# Tuning a nanobody against a DUF7352 protein

The target is a DUF7352 domain-containing protein from Caudoviricetes. Every structure and binding effect described here is predicted by computer, not measured.

Target sequence: MKIYRFPLKITDYQEISLSPSYQIISAAPSRDSYLRPSGYPGGNVRVQGIDLWAKVDNTDVPVETRLGVYLVGTGNPWPTKGKGGAYIPLNFIDTCVMENGLVWHVHVGPLLNPMIEGLGEA

Starting nanobody: DVQLQESGGGSVQAGGSLTLSCTASGLDSGLYSMGWYRQAPGKERELIATITYDGKTGYKDSVQGRFIITRDNTGDNTKSTVTLQMNRLKPEDTAVYYCNTRMIVRGDETWGQGTRVTVSS

The predicted pose of the binder on its target:
């Protein structure tokens, strides 16, 4: 079993895939950054990411487990399944205080079906 | 707490079949994967078959086509039963077989007590 880094972007929802034999350890602000559109034509900003750390066993079973990863900002409403929908049951991993002072609470939870579900606000 | 109750196992001749069963209880409304590991004498425990929480099945190559994993959940998801149908057994399938549950949250595991399977020539 080895510890692997799963780089996360700063977004409300994203997915990771890992071996069916895993254990999530923690999440922390990354030493890496990535480019994101600034909202102005032709512009980008560099954004600090988050690293999710997990123990992973290599198996000879050719299947992966997909997990939903949810970043909840301090003071933001809990995510729901669409506008006015049920609260999404999330499980807390860690709190990341970013270099820019923003705070993200990292959770794992179920996959969202993008054809039926989207994140909403309570 | 999650609790596992295993049944099945025993001795058979090569070419025979066995069925292992595992019932997990004490599941909350959370999402779980379930599967079977085995440990042969002098070897490490290895994953041989799994059903992921989102319904995908996977098999180790050496058992693909011979072993079939199935899962039956209760309507309230507080219990789940997995079955491993083992067909065309070979002497190299001799091992202790362990049922496993893994919660999608952090990957926390619960293990069965182990069930011995012996396949003689």
């Amino acid at each position: 079993m080895k510890i692997y880094r799963f780089p996360l972007k700063i977004t409300d929802y994203q997915e990771i895939s890992l071996s069916p034999s895993y254990q999530i350890i923690s999440a922390a602000p990354s030493r890496d950054s990535y480019l994101r559109p600034s909202g102005y034509p032709g512009g980008n900003v560099r954004v600090q990411g988050i690293d999710l750390w997990a123990k992973v066993d290599n198996t000879d079973v050719p299947v992966e487990t997909r997990l939903g990863v949810y970043l909840v900002g301090t003071g933001n409403p809990w995510p729901t399944k669409g506008k006015g929908g049920a609260y999404i049951p999330l499980n807390f991993i860690d709190t990341c205080v970013m270099e820019n002072g923003l705070v993200w609470h990292v959770h794992v939870g179920p996959l969202l079906n993008p054809m039926i579900e989207g994140l909403g606000e309570a | 707490d999650v609790q596992l109750q295993e049944s099945g196992g025993g001795s058979v001749q090569a070419g025979g079949s066995l069925t292992l069963s595992c019932t997990a209880s004490g599941l909350d409304s959370g999402l779980y994967s379930m599967g079977w590991y085995r440990q042969a004498p002098g070897k490490e425990r290895e994953l041989i078959a799994t059903i992921t929480y989102d319904g995908k099945t996977g098999y180790k190559d050496s058992v693909q086509g011979r072993f079939i994993i199935t899962r039956d959940n209760t309507g309230d998801n507080t219990k789940s039963t997995v079955t491993l149908q083992m067909n065309r057994l070979k002497p190299e399938d001799t091992a202790v077989y362990y049922c496993n549950t893994r919660m999608i949250v952090r990957g926390d595991e619960t293990w069965g007590q182990g069930t011995r399977v012996t396949v003689s020539s």

Residues are numbered sequentially along each chain, without an antibody scheme.

The nanobody's CDR3 loop lies against the target's strands, with R106 pairing backbone to backbone with target I24, and I104 and V105 touching target L67 and N91. In CDR2, Y53 rests along target T65 to L67. From the framework, L47 meets target T59 and V61, and K60 forms a salt bridge with target D60.

Each design mutates the reference, meaning the best design so far, and is compared with it.

## 1. G58S

G58S, in CDR2, is expected to hurt badly. The glycine only grazes target V61 and V63, yet with serine the nanobody has no reliable modelled position. There may be too little room for a side chain.

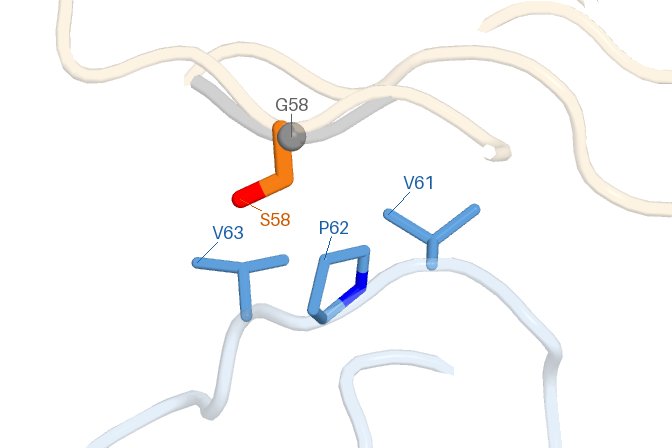
G58S overlaid on the earlier pose, with the old residue gray, the new orange, and target V61, P62 and V63 blue. In every panel, a dashed line is a polar contact in that particular model; the text follows the consensus of the predictions, so the two can differ.

## 2. Y53G

Y53G makes a poorer predicted binder. The tyrosine lies against target T65, R66 and L67 and hydrogen-bonds to the R66 backbone. Glycine offers neither ring nor hydroxyl, which may be why the pose becomes uncertain.

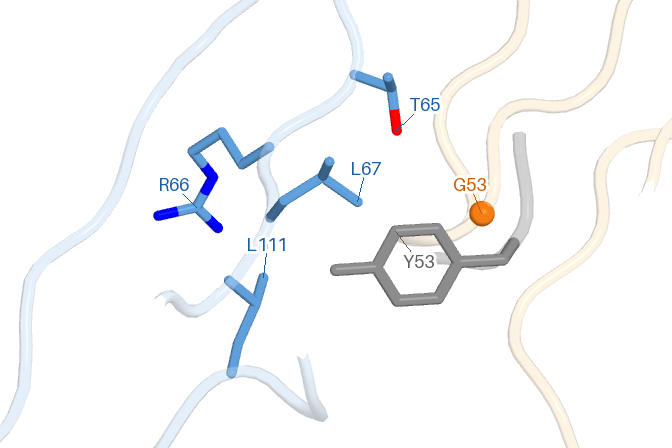
Y53G beside target T65, R66 and L67.

## 3. Y53R

Y53R comes out far behind in the prediction. No dependable arrangement replaces the tyrosine's contacts. Arginine is large but flexible and charged, probably a poor substitute for a ring beside the target's hydrophobic L67.

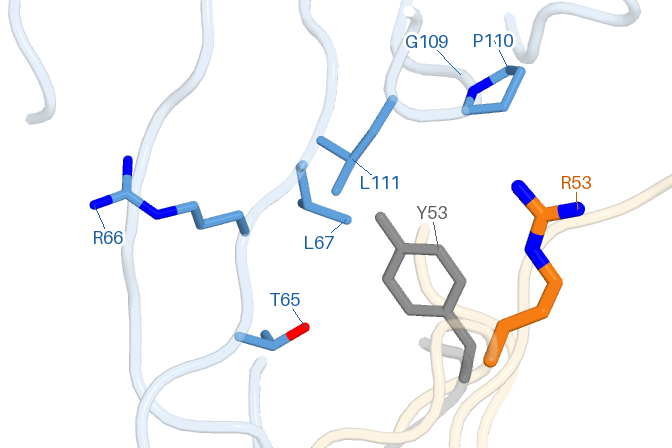
Y53R with target T65 to L67 and G109 to L111.

## 4. M103R

M103R, in CDR3, is expected to help and joins the reference. Methionine has no consistent partner, whereas the arginine's backbone hydrogen-bonds to target Q23. Binder L31 also gains contact with target N91, and binder Y37 and R102 hydrogen-bond to target S21. The benefit may lie in how the whole nanobody settles.

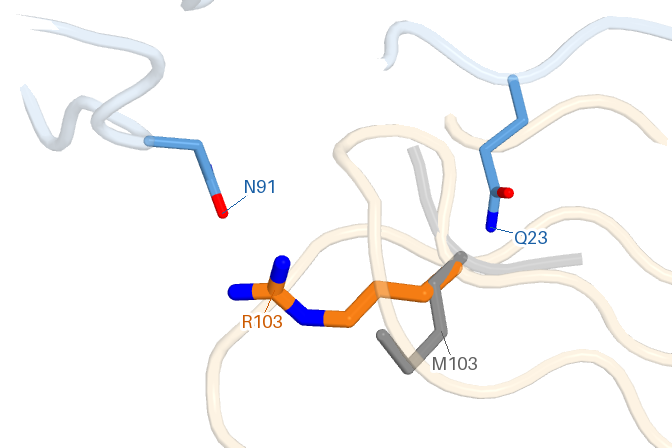
M103R near target Q23 and N91, with the old binder overlaid on the new pose.

## 5. R103H

R103H is predicted to be harmful. Histidine loses the bond to target Q23 and only brushes target N91. The nanobody shifts: L31 moves from target N91 to P110, Y37 releases target S21, and Y53 leaves target L67. New hydrogen bonds to the target backbone at Y22 and L111 apparently do not compensate.

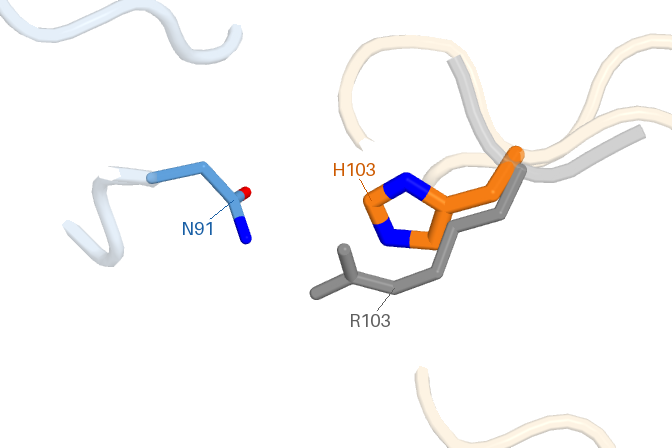
R103H near target N91, with the old binder overlaid on the new pose.

## 6. T52N

With T52N, the design comes out ahead in the prediction and becomes the reference. This CDR2 threonine hardly reaches target T65, while asparagine rests against target Y22 and hydrogen-bonds to it. Its flat, polar amide seems well suited to a tyrosine partner. Binder I104 also gains contact with target V108.

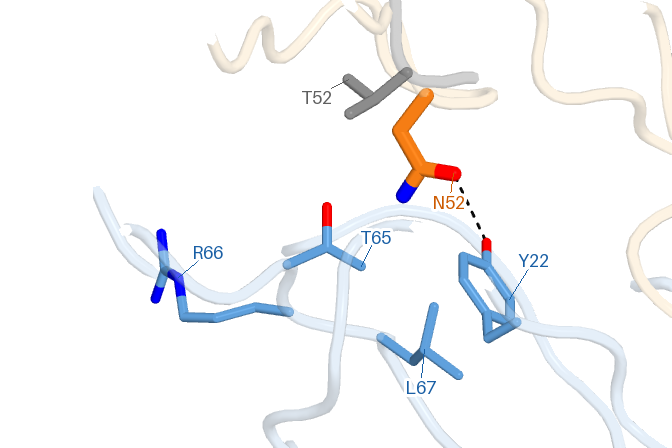
T52N with target Y22 and T65 to L67.

## 7. Y53P

Y53P is expected to hurt. In the current reference, the tyrosine touches target L67, V108 and G109 and hydrogen-bonds to the target backbone at G68 and G109. Proline keeps no lasting contact, and neighboring N52 loses its bond to target Y22, perhaps because proline constrains the loop.

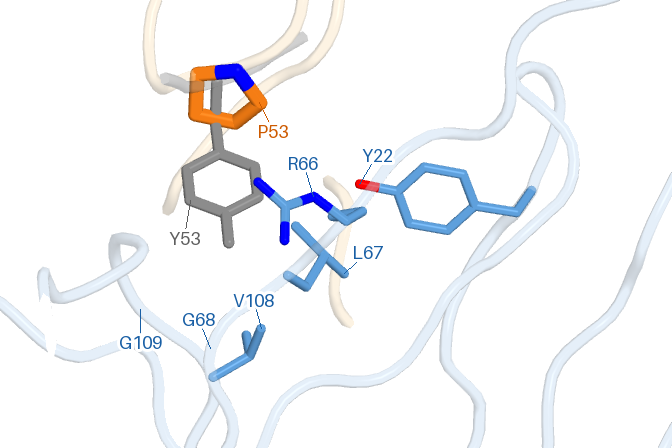
Y53P among target Y22, L67, G68, V108 and G109.

## 8. V105R

V105R gives a much poorer predicted binder. This CDR3 valine sits against target I24 and I93, and with arginine no convincing pose emerges. A long, charged side chain is probably hard to accommodate on that hydrophobic patch.

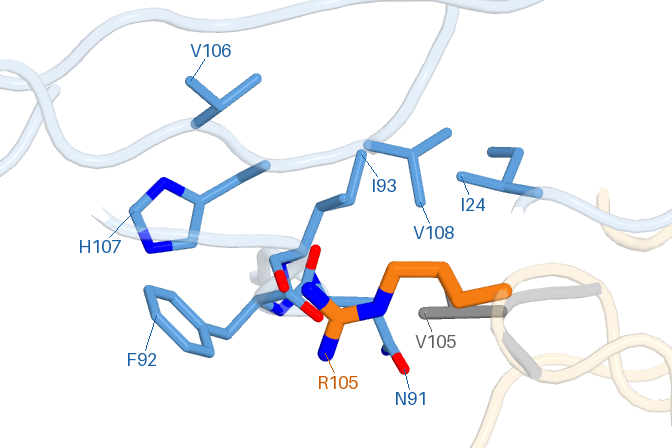
V105R overlaid on the earlier pose, near target I24, N91 and I93.

## 9. Y53F

Y53F is predicted to be helpful and is carried forward. Removing the hydroxyl gives up the hydrogen bonds to target G68 and G109, but the ring nestles against target L67, G109 and P110. Binder V105 also picks up target N91. The ring, then, appears to be the useful part of the tyrosine.

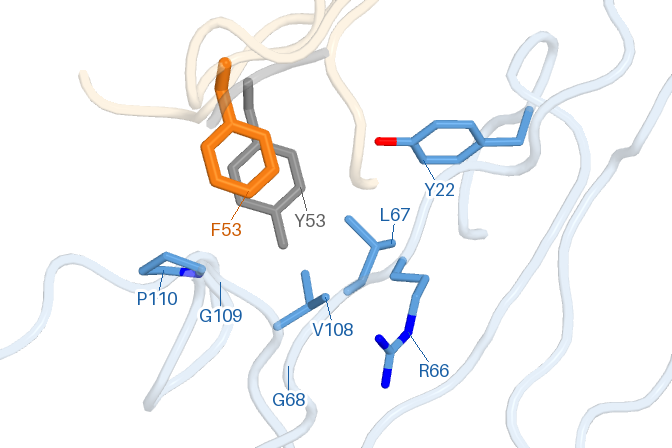
Y53F among target L67, G68, G109 and P110.

## 10. G107N

G107N falls far behind in the prediction. The glycine's backbone hydrogen-bonds to target Q23, while the asparagine design cannot be placed reliably. A side chain may crowd the target or disfavor a CDR3 bend that glycine allows.

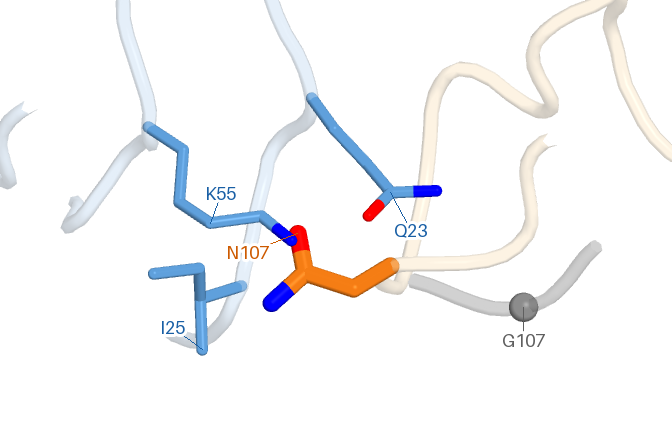
G107N overlaid on the earlier pose, near target Q23, I25 and K55.

## 11. V105Y

V105Y is predicted to be very harmful. Valine fits against target N91 and I93, but tyrosine leaves the pose unresolved. Together with the arginine result, this suggests that the site has little tolerance for bulk, charged or not.

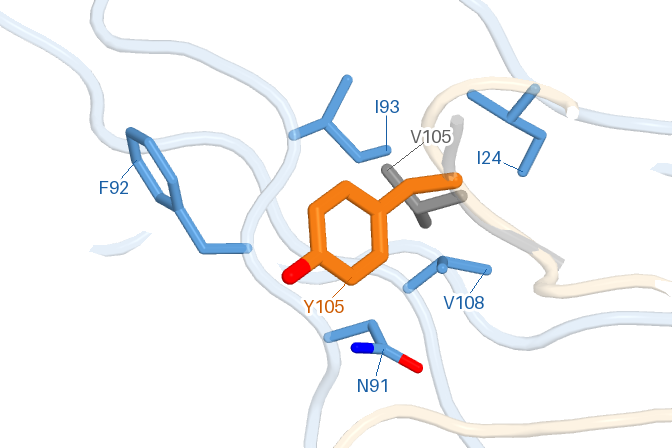
V105Y overlaid on the earlier pose, near target I24, N91 and I93.

## 12. R103G

R103G is expected to hurt greatly. Glycine could in principle make arginine's backbone bond to target Q23, yet no trustworthy pose results. Extra flexibility may unsettle CDR3.

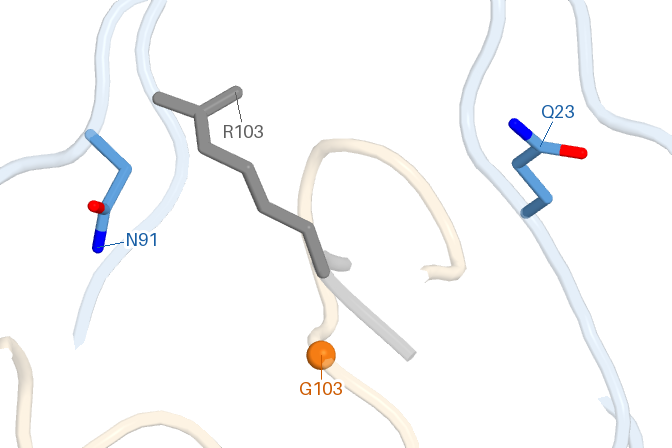
R103G beside target Q23 and N91.

## 13. R106F

R106F comes out behind in the prediction. Phenylalanine keeps the backbone pairing with target I24 and the contact with I25. It loses arginine's salt bridge to target D94 and hydrogen bonds to the target backbone at I25 and I93. That polar network seems to outweigh a regained salt bridge between binder K60 and target D60.

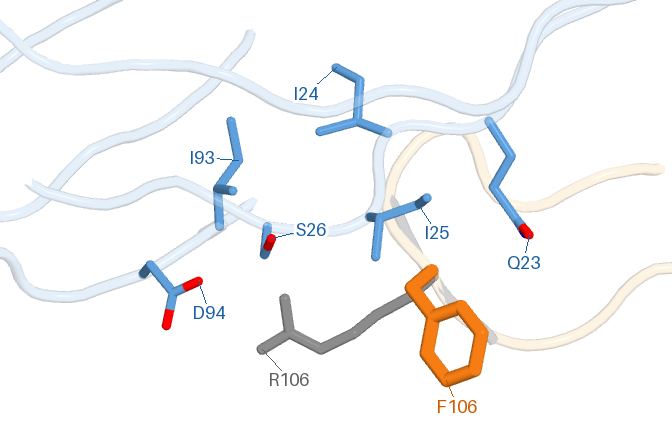
R106F with target I24, I25, I93 and D94.

## 14. R103L

The R103L design is a far poorer predicted binder. Leucine nonetheless preserves the backbone bond to target Q23, and binder K60 gains a salt bridge with target D60. The contacts do not explain this result.

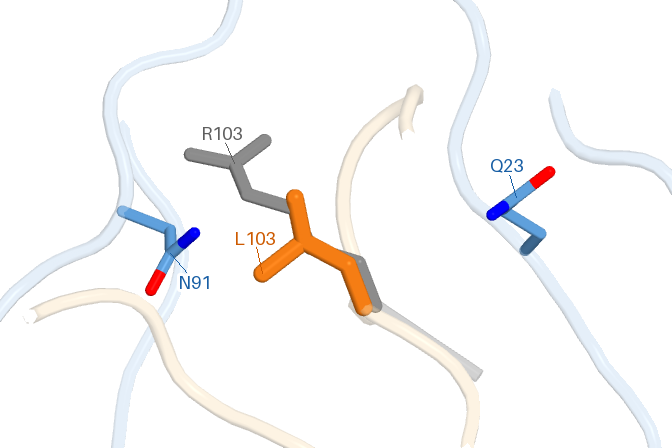
R103L beside target Q23 and N91.

## 15. S33L

S33L, in CDR1, comes out about level in the prediction, so the reference keeps serine. Serine skims target P20, while leucine leans on target Y22 for no apparent gain.

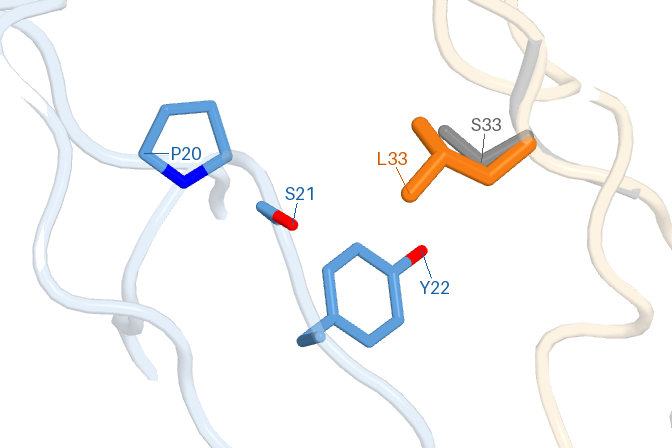
S33L near target P20, S21 and Y22.

## What this target wants

The best design combines T52N, Y53F and M103R, and is a far better predicted binder than the starting nanobody.

Final sequence: DVQLQESGGGSVQAGGSLTLSCTASGLDSGLYSMGWYRQAPGKERELIATINFDGKTGYKDSVQGRFIITRDNTGDNTKSTVTLQMNRLKPEDTAVYYCNTRRIVRGDETWGQGTRVTVSS

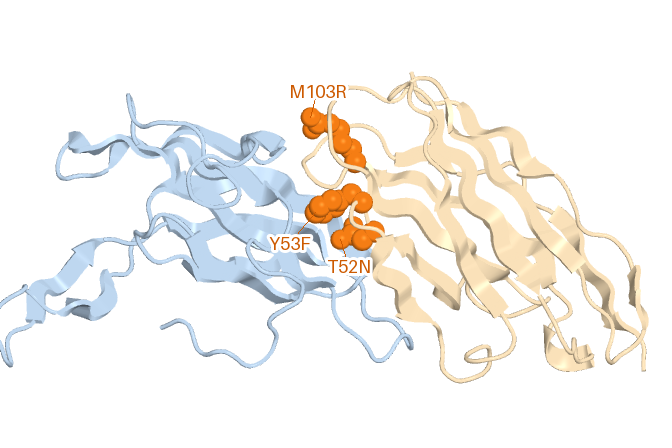
The final complex, with the target pale blue, the binder pale orange and the mutated side chains as orange spheres.

The predictions favor a CDR3 whose backbone follows the target's strand: I104 and R106 pair with target I24, while R103 and G107 bond to target Q23. They prefer a compact hydrophobic side chain at binder position 105, against target I93, and arginine at 106, reaching target D94. Arginine is also the best residue tried at 103, though its side chain's role is unclear.

In CDR2, they favor a small amide at 52 to hydrogen-bond with target Y22, and a nonpolar aromatic ring at 53 against target L67, G109 and P110.

The nanobody changes they disfavor are adding side chains at G58 or G107, putting bulky residues at 105, removing the aromatic ring at 53, and replacing the arginine at 103 or 106.